# Mutating a nanobody against bacterial gluconokinase

Target, bacterial gluconokinase: MLNTSKVFVVMGISGTGKSTVGKMLAKKLKINFYDGDDFHPKENIQKMSTGKALNDEDRHGWLVELNTLAKKQKFMGAVIACSALKQKYRDTLAQDMGTDLIFVHLEGSFELVKSRLENRKGHFMPVKLLQSQFDSLEPPKDAITVSVAENPDKILKAILKKLSISDKQSG

Starting nanobody (numbered sequentially, not by an antibody scheme): QVQLQESGGGLVQAGGSLRLSCKASGIILSRTLSTWYRQAPGKERELVALIAKTGITNTVDSVKGRFTISRDNVQNTVYLEMNNLKPEDTAVYYCNAYDFRTEEAYWGQGTQVTVSS

Folding the sequences together gives this model.
């Protein structure tokens, strides 16, 4: 098993399983899991409670808090779930982390994610909002990318395989 | 349809205790940012306590040590345990749930808490 002092950011569109896969990865690597949604500053919480959308300035303060968390955890390692759809968000998250922070992109096609959301009882996401997230996504070029077409156990195995391949090539 | 129903309010003497409940239907509270707000007469609605998706909680300084927020995922209910109540805690208490997936916020109708001196 890889024992790493890396911080992993599990990113992707809503409905791709960031929390589920992130918790499984953290358990496998024996490091802590953090949900990025838990780290919004008070101002964002109040704005969200009124149903107002967060803008990029609102997100910046939040992403700085997550970067602070990542720096605190870099010697012990951590997994952080955060959608991180735009490159500038990822740049803030990774500030001063160098190679100690790795993005893991959970990638699903629009139709796959839409199908999964439509099949979940008591939980709706408007197609327009899902499309907006896909339109916002700037695919990362330096991430470990895995498809979410499989079940979470197979997704986890794919992540670990790509981490292991990277280690062997550098070793 | 999403519905939030508060209960447990009432009249209590200073120093007393109440437990507020917010039962949800049409939304899974363990997937939300759940908050309690309160609004005293003539004042703006203010944040009191929150519980995050992972169960991390926070309370504002004015009620820290006296109020505790918690969640029962089986009952799909968020609670506010209020101890050592003071007259200034008199307000209508509102439950709010924010769904990170839909980016929608939902409010309950509110429950009155009145603390007599």
């Amino acid at each position: 098993m890889l024992n790493t002092s890396k911080v992993f950011v599990v990113m992707g569109i809503s409905g791709t399983g960031k929390s589920t896969v992130g918790k499984m990865l953290a358990k496998k690597l024996k490091i802590n899991f953090y949900d990025g949604d838990d780290f919004h500053p008070k101002e964002n919480i109040q704005k969200m409670s009124t149903g107002k959308a967060l803008n990029d300035e609102d997100r910046h303060g939040w992403l700085v808090e997550l970067n602070t968390l990542a720096k605190k955890q870099k010697f012990m390692g951590a997994v952080i779930a955060c959608s991180a759809l735009k490159q500038k968000y990822r740049d803030t998250l990774a500030q001063d982390m160098g190679t100690d922070l790795i993005f893991v992109h959970l990638e699903g096609s629009f139709e796959l994610v839409k199908s999964r959301l439509e099949n979940r009882k008591g939980h709706f996401m408007p197609v327009k909002l899902l499309q907006s997230q896909f339109d916002s996504l700037e695919p990362p070029k330096d991430a470990i990318t895995v498809s979410v077409a499989e079940n979470p156990d197979k997704i986890l195995k794919a992540i670990l395989k790509k981490l292991s391949i990277s280690d062997k090539q550098s070793g | 349809q999403v519905q939030l129903q508060e209960s447990g309010g009432g009249l209590v003497q200073a120093g007393g205790s109440l437990r507020l409940s917010c039962k949800a239907s049409g939304i899974i509270l363990s997937r939300t940012l759940s908050t309690w707000y309160r609004q005293a007469p003539g004042k703006e609605r203010e944040l009191v306590a929150l519980i995050a998706k992972t169960g991390i909680t926070n309370t504002v300084d004015s009620v820290k040590g006296r109020f505790t927020i918690s969640r029962d995922n089986v009952q799909n209910t968020v609670y506010l345990e209020m101890n050592n109540l003071k007259p200034e805690d008199t307000a209508v208490y509102y439950c709010n749930a924010y769904d990170f997936r839909t980016e929608e916020a939902y409010w309950g109708q509110g429950t009155q808490v009145t603390v007599s001196s």

All structures and effects on binding here are computed predictions, not measurements.

## 1. G26L + L33I + I56F + E103D

In the starting nanobody, our first parent, L33 rests on target I45 and I56 on target D38. G26 and E103 only graze the target, at G122 and L129.

Predicted binding goes down. I33 still reaches I45, and L26 and D103 remain peripheral, but F56 has no stable partner. Losing that contact with D38 may contribute, though the mutations aren't tested separately.

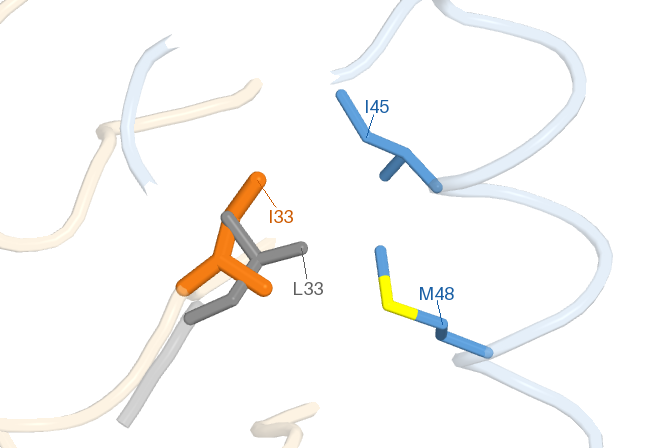
L33I beside target I45 and M48, with the old side chain gray, the new one orange and target residues blue. Only one of the repeated predictions is pictured each time, with dashes for its possible hydrogen bonds; the text goes by what most predictions agree on, which may be fewer bonds.

## 2. I27F + L50P + I56F + F100T

The parent's CDR3 residue F100 lies against target D37 and M48. In CDR2, L50 meets target I45 and I56 meets D38, while CDR1's I27 brushes target G122.

These mutations sharply reduce predicted binding. P50 and F56 keep their partners, but F27 loses touch and T100 only skims D37. Threonine is probably too small to replace the ring, and proline may strain the strand at 50.

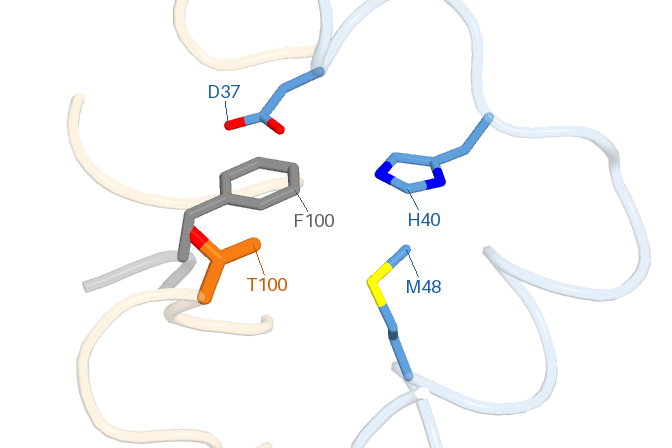
F100T with target D37, H40 and M48.

## 3. K53R + T54N + I56S + R101E

The parent's K53 forms salt bridges with target D35 and D37, and T54 and I56 contact the neighboring D38. Its R101 touches target L117 and H123, close to the like-charged R120.

The modelled effect is strongly unfavorable. E101 gains a salt bridge to R120, but R53 trades D37 for D38, and the nanobody's A52, N54 and S56 all let go of D38. Disrupting CDR2 likely outweighs the better charge match.

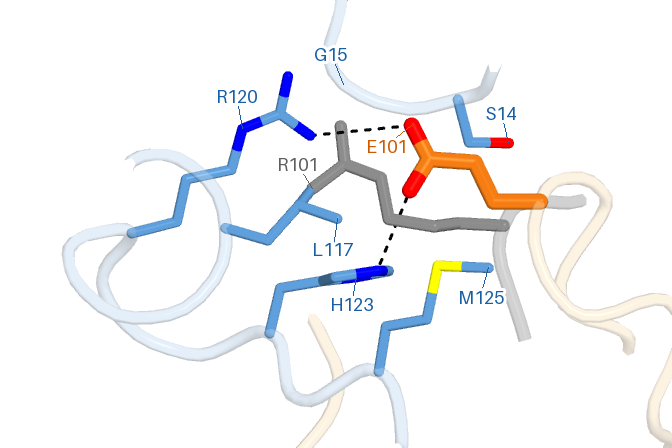
R101E with target S14, L117, R120 and H123.

## 4. R31Q + T54Y + R101L + A105Q

This mutant removes both nanobody arginines near target R120. It also replaces T54, which hydrogen-bonds to target D38, and A105, which sits against target S49.

Grafting these onto the parent greatly loosens its predicted grip. The complex is too uncertain to read contacts from. Larger side chains at 54 and 105 could crowd the interface, but that is a guess.

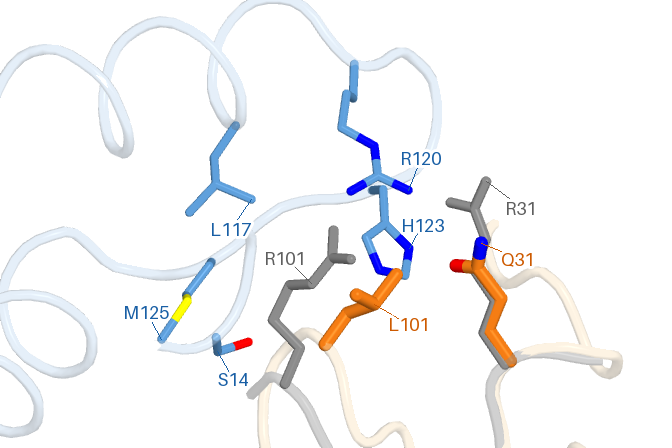
R101L and R31Q laid onto the parent's pose, near target L117, R120 and H123.

## 5. L33A + Y98M + D99N + A105V

The parent's L33, Y98 and A105 touch I45, M48 and S49, respectively, along a target helix. Its D99 makes glancing contact with target H123.

Computed binding worsens a lot. M98 and V105 spread over more of the helix and N99 stays marginal, but A33 falls short of I45. The nanobody's N96 also loses its hydrogen bond to the S49 backbone, and its I56 leaves D38. The added contacts apparently can't replace the original fit.

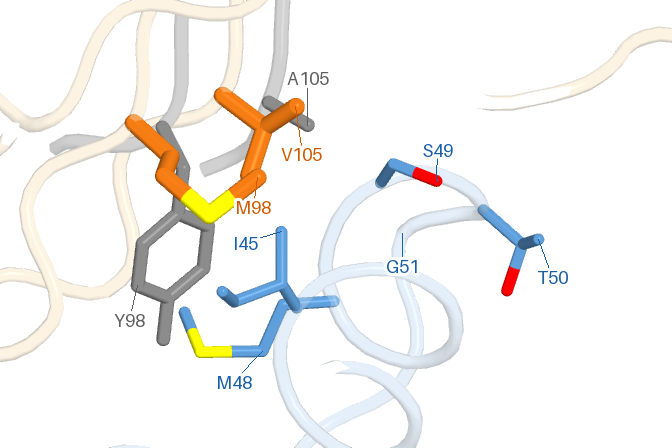
A105V and Y98M with target I45, M48 and S49.

## 6. R31K + T54N + I56S + F100Y

In the parent, R31 is near target R120, T54 and I56 hold target D38, and F100 covers target D37 and M48.

This mutant is predicted to perform worse than the parent. The pose shifts: K31 reaches target H123, Y100 adds H40, and CDR1 makes backbone hydrogen bonds to target G122 and F124. Meanwhile S56 disengages, and hydrogen bonds from the nanobody's positions 53 and 54 to D38, and from 96 to S49, disappear. Those losses probably cost more than CDR1 gains.

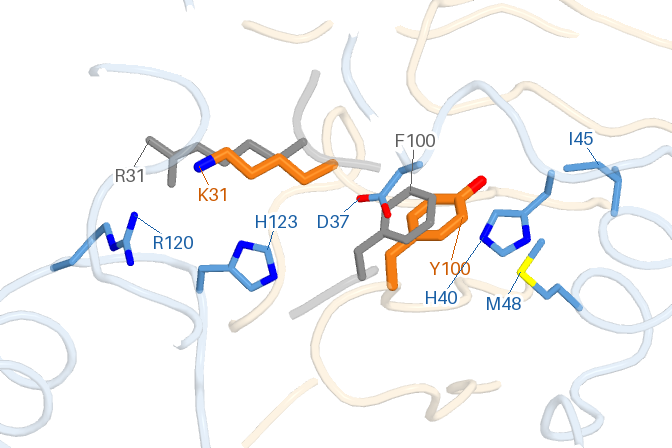
F100Y and R31K with target D37, H40, M48, R120 and H123.

## 7. K53H + Y98N + F100P

Here the parent gives up the lysine paired with target D35 and D37, plus both aromatic rings on target M48.

Predicted binding drops steeply. The nanobody docks differently, with H53 at target F39 and E65, N98 at T68 and K72, and P100 at G61 and E65. Mostly neutral histidine is a poor substitute for lysine beside aspartates, and with the rings gone too, little seems to hold the original pose.

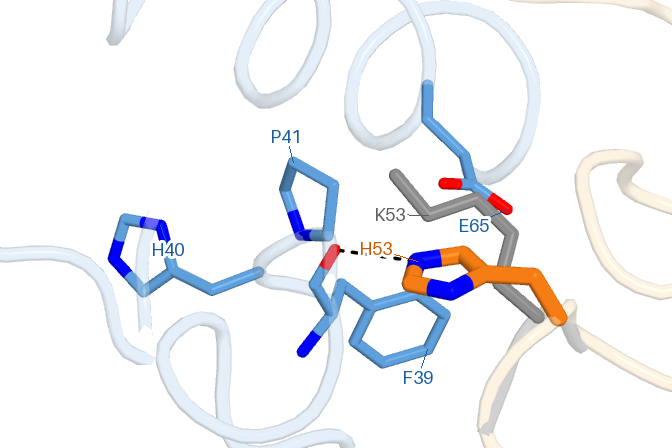
K53H with target F39, H40 and E65, the old binder laid onto the new pose.

## 8. R31Y + Y98T + F100G + R101V

The parent's Y98 and F100, both on target M48, become much smaller. Its two arginines near target R120 become neutral.

In the model, this greatly reduces binding, and no reliable placement emerges. Stripping both rings from M48 is a plausible cause, although there are no contacts to check that against.

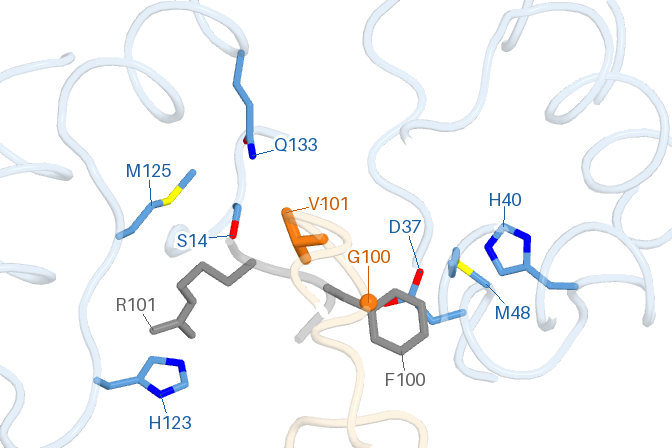
R101V and F100G laid onto the parent's pose, near target D37, M48 and H123.

## 9. A52R + R101E + T102I

The parent's A52 touches target D38, R101 sits by target L117, H123 and R120, and T102 lies against target M125.

The predicted effect is favorable, and this becomes the new parent. R52 hydrogen-bonds to the backbone of target D38 and H40. E101 forms a salt bridge with R120 and contacts S14 and Q133, while I102 extends from M125 to L129.

Each change makes chemical sense: added hydrogen bonds, attraction in place of repulsion, and a more hydrophobic side chain on a greasy patch. They share the credit. R101E also appears in mutant 3, but this time CDR2 keeps its hold on the aspartates.

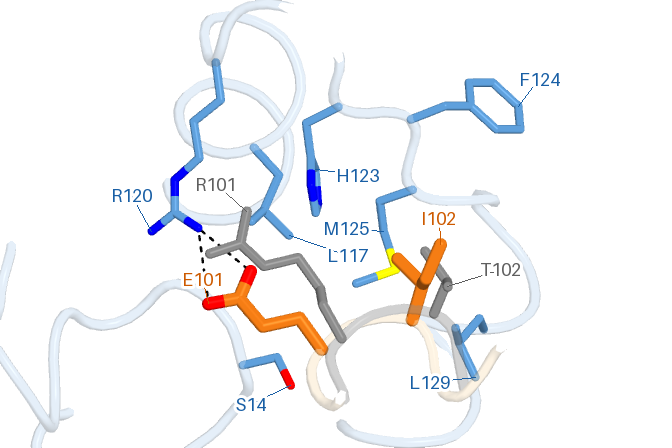
R101E and T102I with target S14, R120, H123, M125 and L129.

## 10. G26S + R31F + Y98H + E101I

The new parent's E101 pairs with target R120, and its R31 is nearby. Y98 rests on target M48, and G26 just reaches target G122.

The parent's predicted grip loosens drastically, leaving no trustworthy pose. Isoleucine cannot make the salt bridge and histidine offers M48 less hydrophobic surface, so either could be involved.

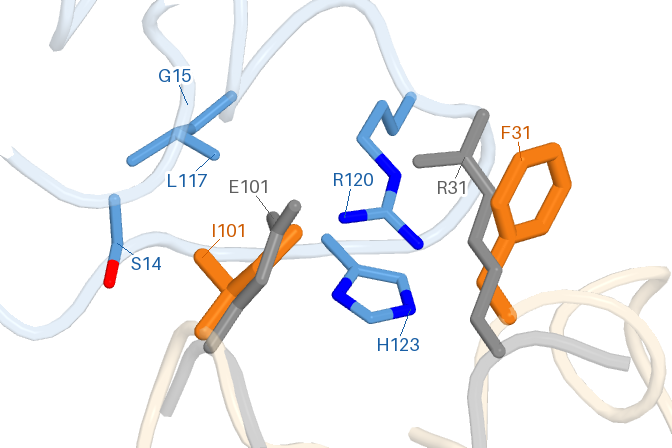
E101I and R31F with target S14, R120 and H123.

## 11. I27P + K53D + D99Y

The parent's K53 bridges target D35 and D37. Its I27 and D99 lie at the fringe, by target G122 and H123.

Modelled binding worsens severely, and the docking is again unresolved. An aspartate facing the target's aspartate cluster should be repelled, making K53D the leading suspect, though it isn't isolated.

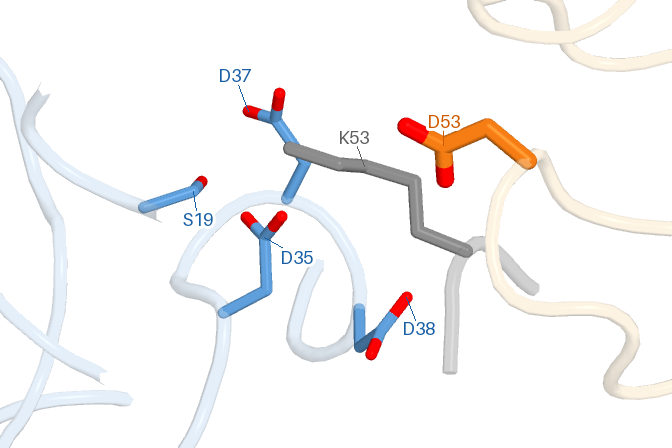
K53D with target D35, D37 and D38.

## 12. L33V + R52F + T54N + A105P

In the parent, L33 touches target I45, R52 bonds to the target backbone at D38 and H40, T54 bonds to D38, and A105 meets target S49.

This mutant is expected to bind better and takes over as parent. V33 retains I45, and F52 gives up the hydrogen bonds to lie across D38 and I45. P105 reaches target G51 as well as S49, and framework residues Y37 and L47 pick up target T50 and Q46. A snugger fit along the helix may explain the gain.

N54 keeps the D38 hydrogen bonds here, unlike in mutants 3 and 6, so its fit seems to depend on its neighbors.

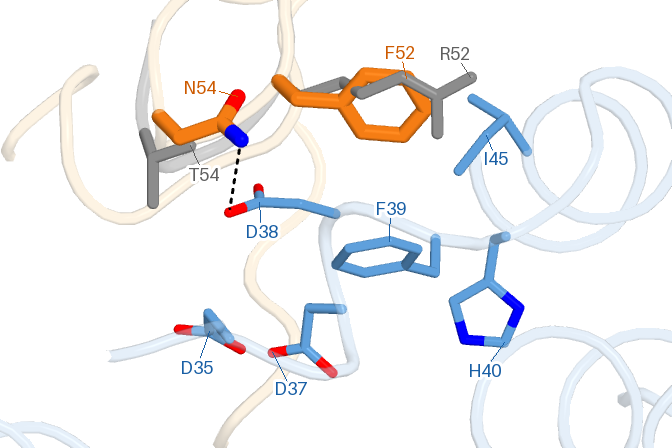
R52F and T54N with target D37, D38, H40 and I45.

## 13. F52R + K53R + I102T + P105A

Three nanobody positions revert: F52 (on target D38 and I45), I102 (on H123 and M125) and P105 (on S49 and G51). K53, the partner of target D35 and D37, becomes arginine.

Predicted binding goes far down. R52 regains its hydrogen bonds, T102 keeps its partners, and A105 loses G51. As in mutant 3, R53 pairs with D35 and D38 instead of D37, and the nanobody's N54 detaches. Since the reverted residues all occur in earlier parents, K53R looks the likeliest cause: the charge is the same but the shape is not.

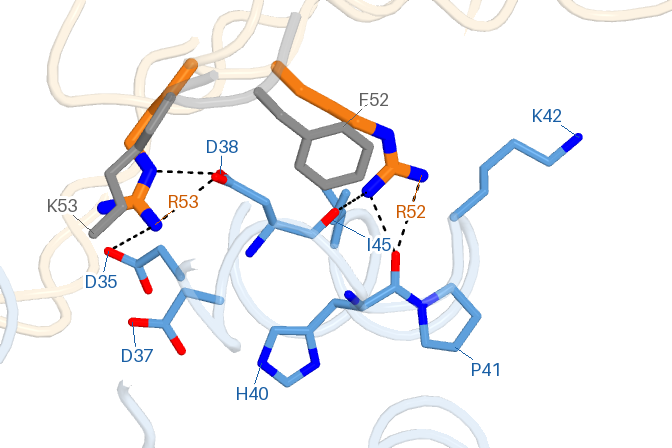
F52R and K53R with target D35, D37, D38 and H40.

## 14. G26N + R31K + L50Y + F52V

The parent's L50 and F52 share target I45, with F52 also on D38. Its G26 skims the target's K121–H123 loop, and R31 is near target R120.

These mutations don't appreciably alter predicted binding, so the parent stays. V52 keeps only D38, while Y50 covers target K42 and I45, perhaps compensating. N26 and K31 make little or no contact.

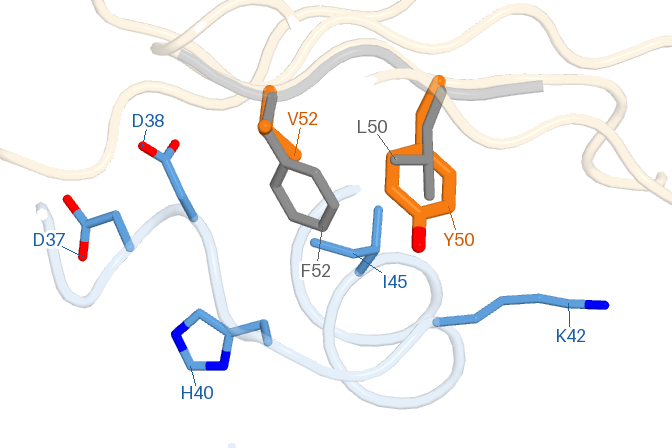
L50Y and F52V with target D38, K42 and I45.

## 15. F52R + N58E + F100Y

In the parent, F52 spans target D38 and I45, N58 grazes target K42, and F100 lies on target D37, H40 and M48.

The computed effect is about neutral, and the parent is kept. R52 swaps I45 for hydrogen bonds to the target backbone, and E58 stays peripheral. Y100 preserves the ring's contacts and bonds to the D37 backbone, while the nanobody's D99 loses a bond to target H123. With K53 intact, F52R is tolerated, which supports the reading of mutant 13.

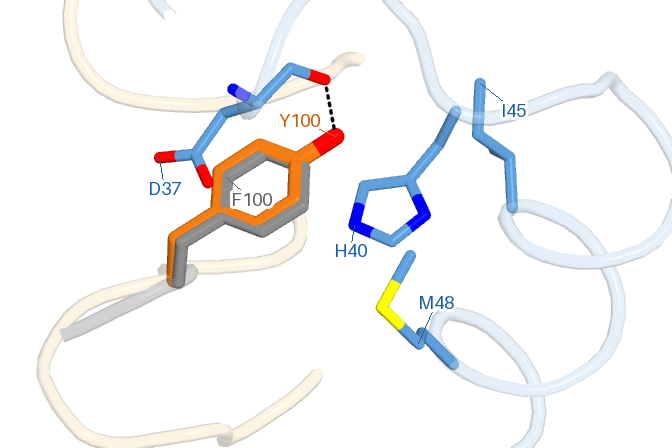
F100Y with target D37, H40 and M48.

## What the predictions favor

The best design is mutant 12, which carries L33V + A52F + T54N + R101E + T102I + A105P relative to the start and is predicted to bind far better.

Final sequence: QVQLQESGGGLVQAGGSLRLSCKASGIILSRTVSTWYRQAPGKERELVALIFKNGITNTVDSVKGRFTISRDNVQNTVYLEMNNLKPEDTAVYYCNAYDFEIEEPYWGQGTQVTVSS

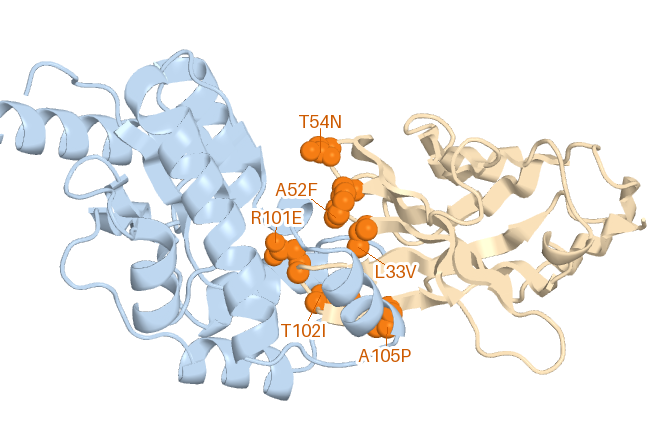
The final complex, with the target pale blue, the binder pale orange and side chains that differ from the start as orange spheres.

At the target's D35, D37 and D38, the predictions favor lysine at nanobody position 53 and a small hydrogen-bonding residue, threonine or asparagine, at 54. Position 52 accepts phenylalanine or arginine.

Along the target's I45–S49 helix, they favor hydrophobic side chains at nanobody positions 33 and 50, aromatic rings at 98 and 100, and a compact residue such as proline at 105. The nanobody's Y37 and N96 supply hydrogen bonds to S49.

Near target R120 and M125, they favor glutamate at 101 and isoleucine at 102. The glutamate's partners vary: in the final model it bonds to target S14 and G15 rather than R120.

Avoid replacing the nanobody's K53, even with arginine, swapping out Y98 or I56, or removing the ring at 100. Every mutant that does so is predicted to bind worse, although each also carries other mutations.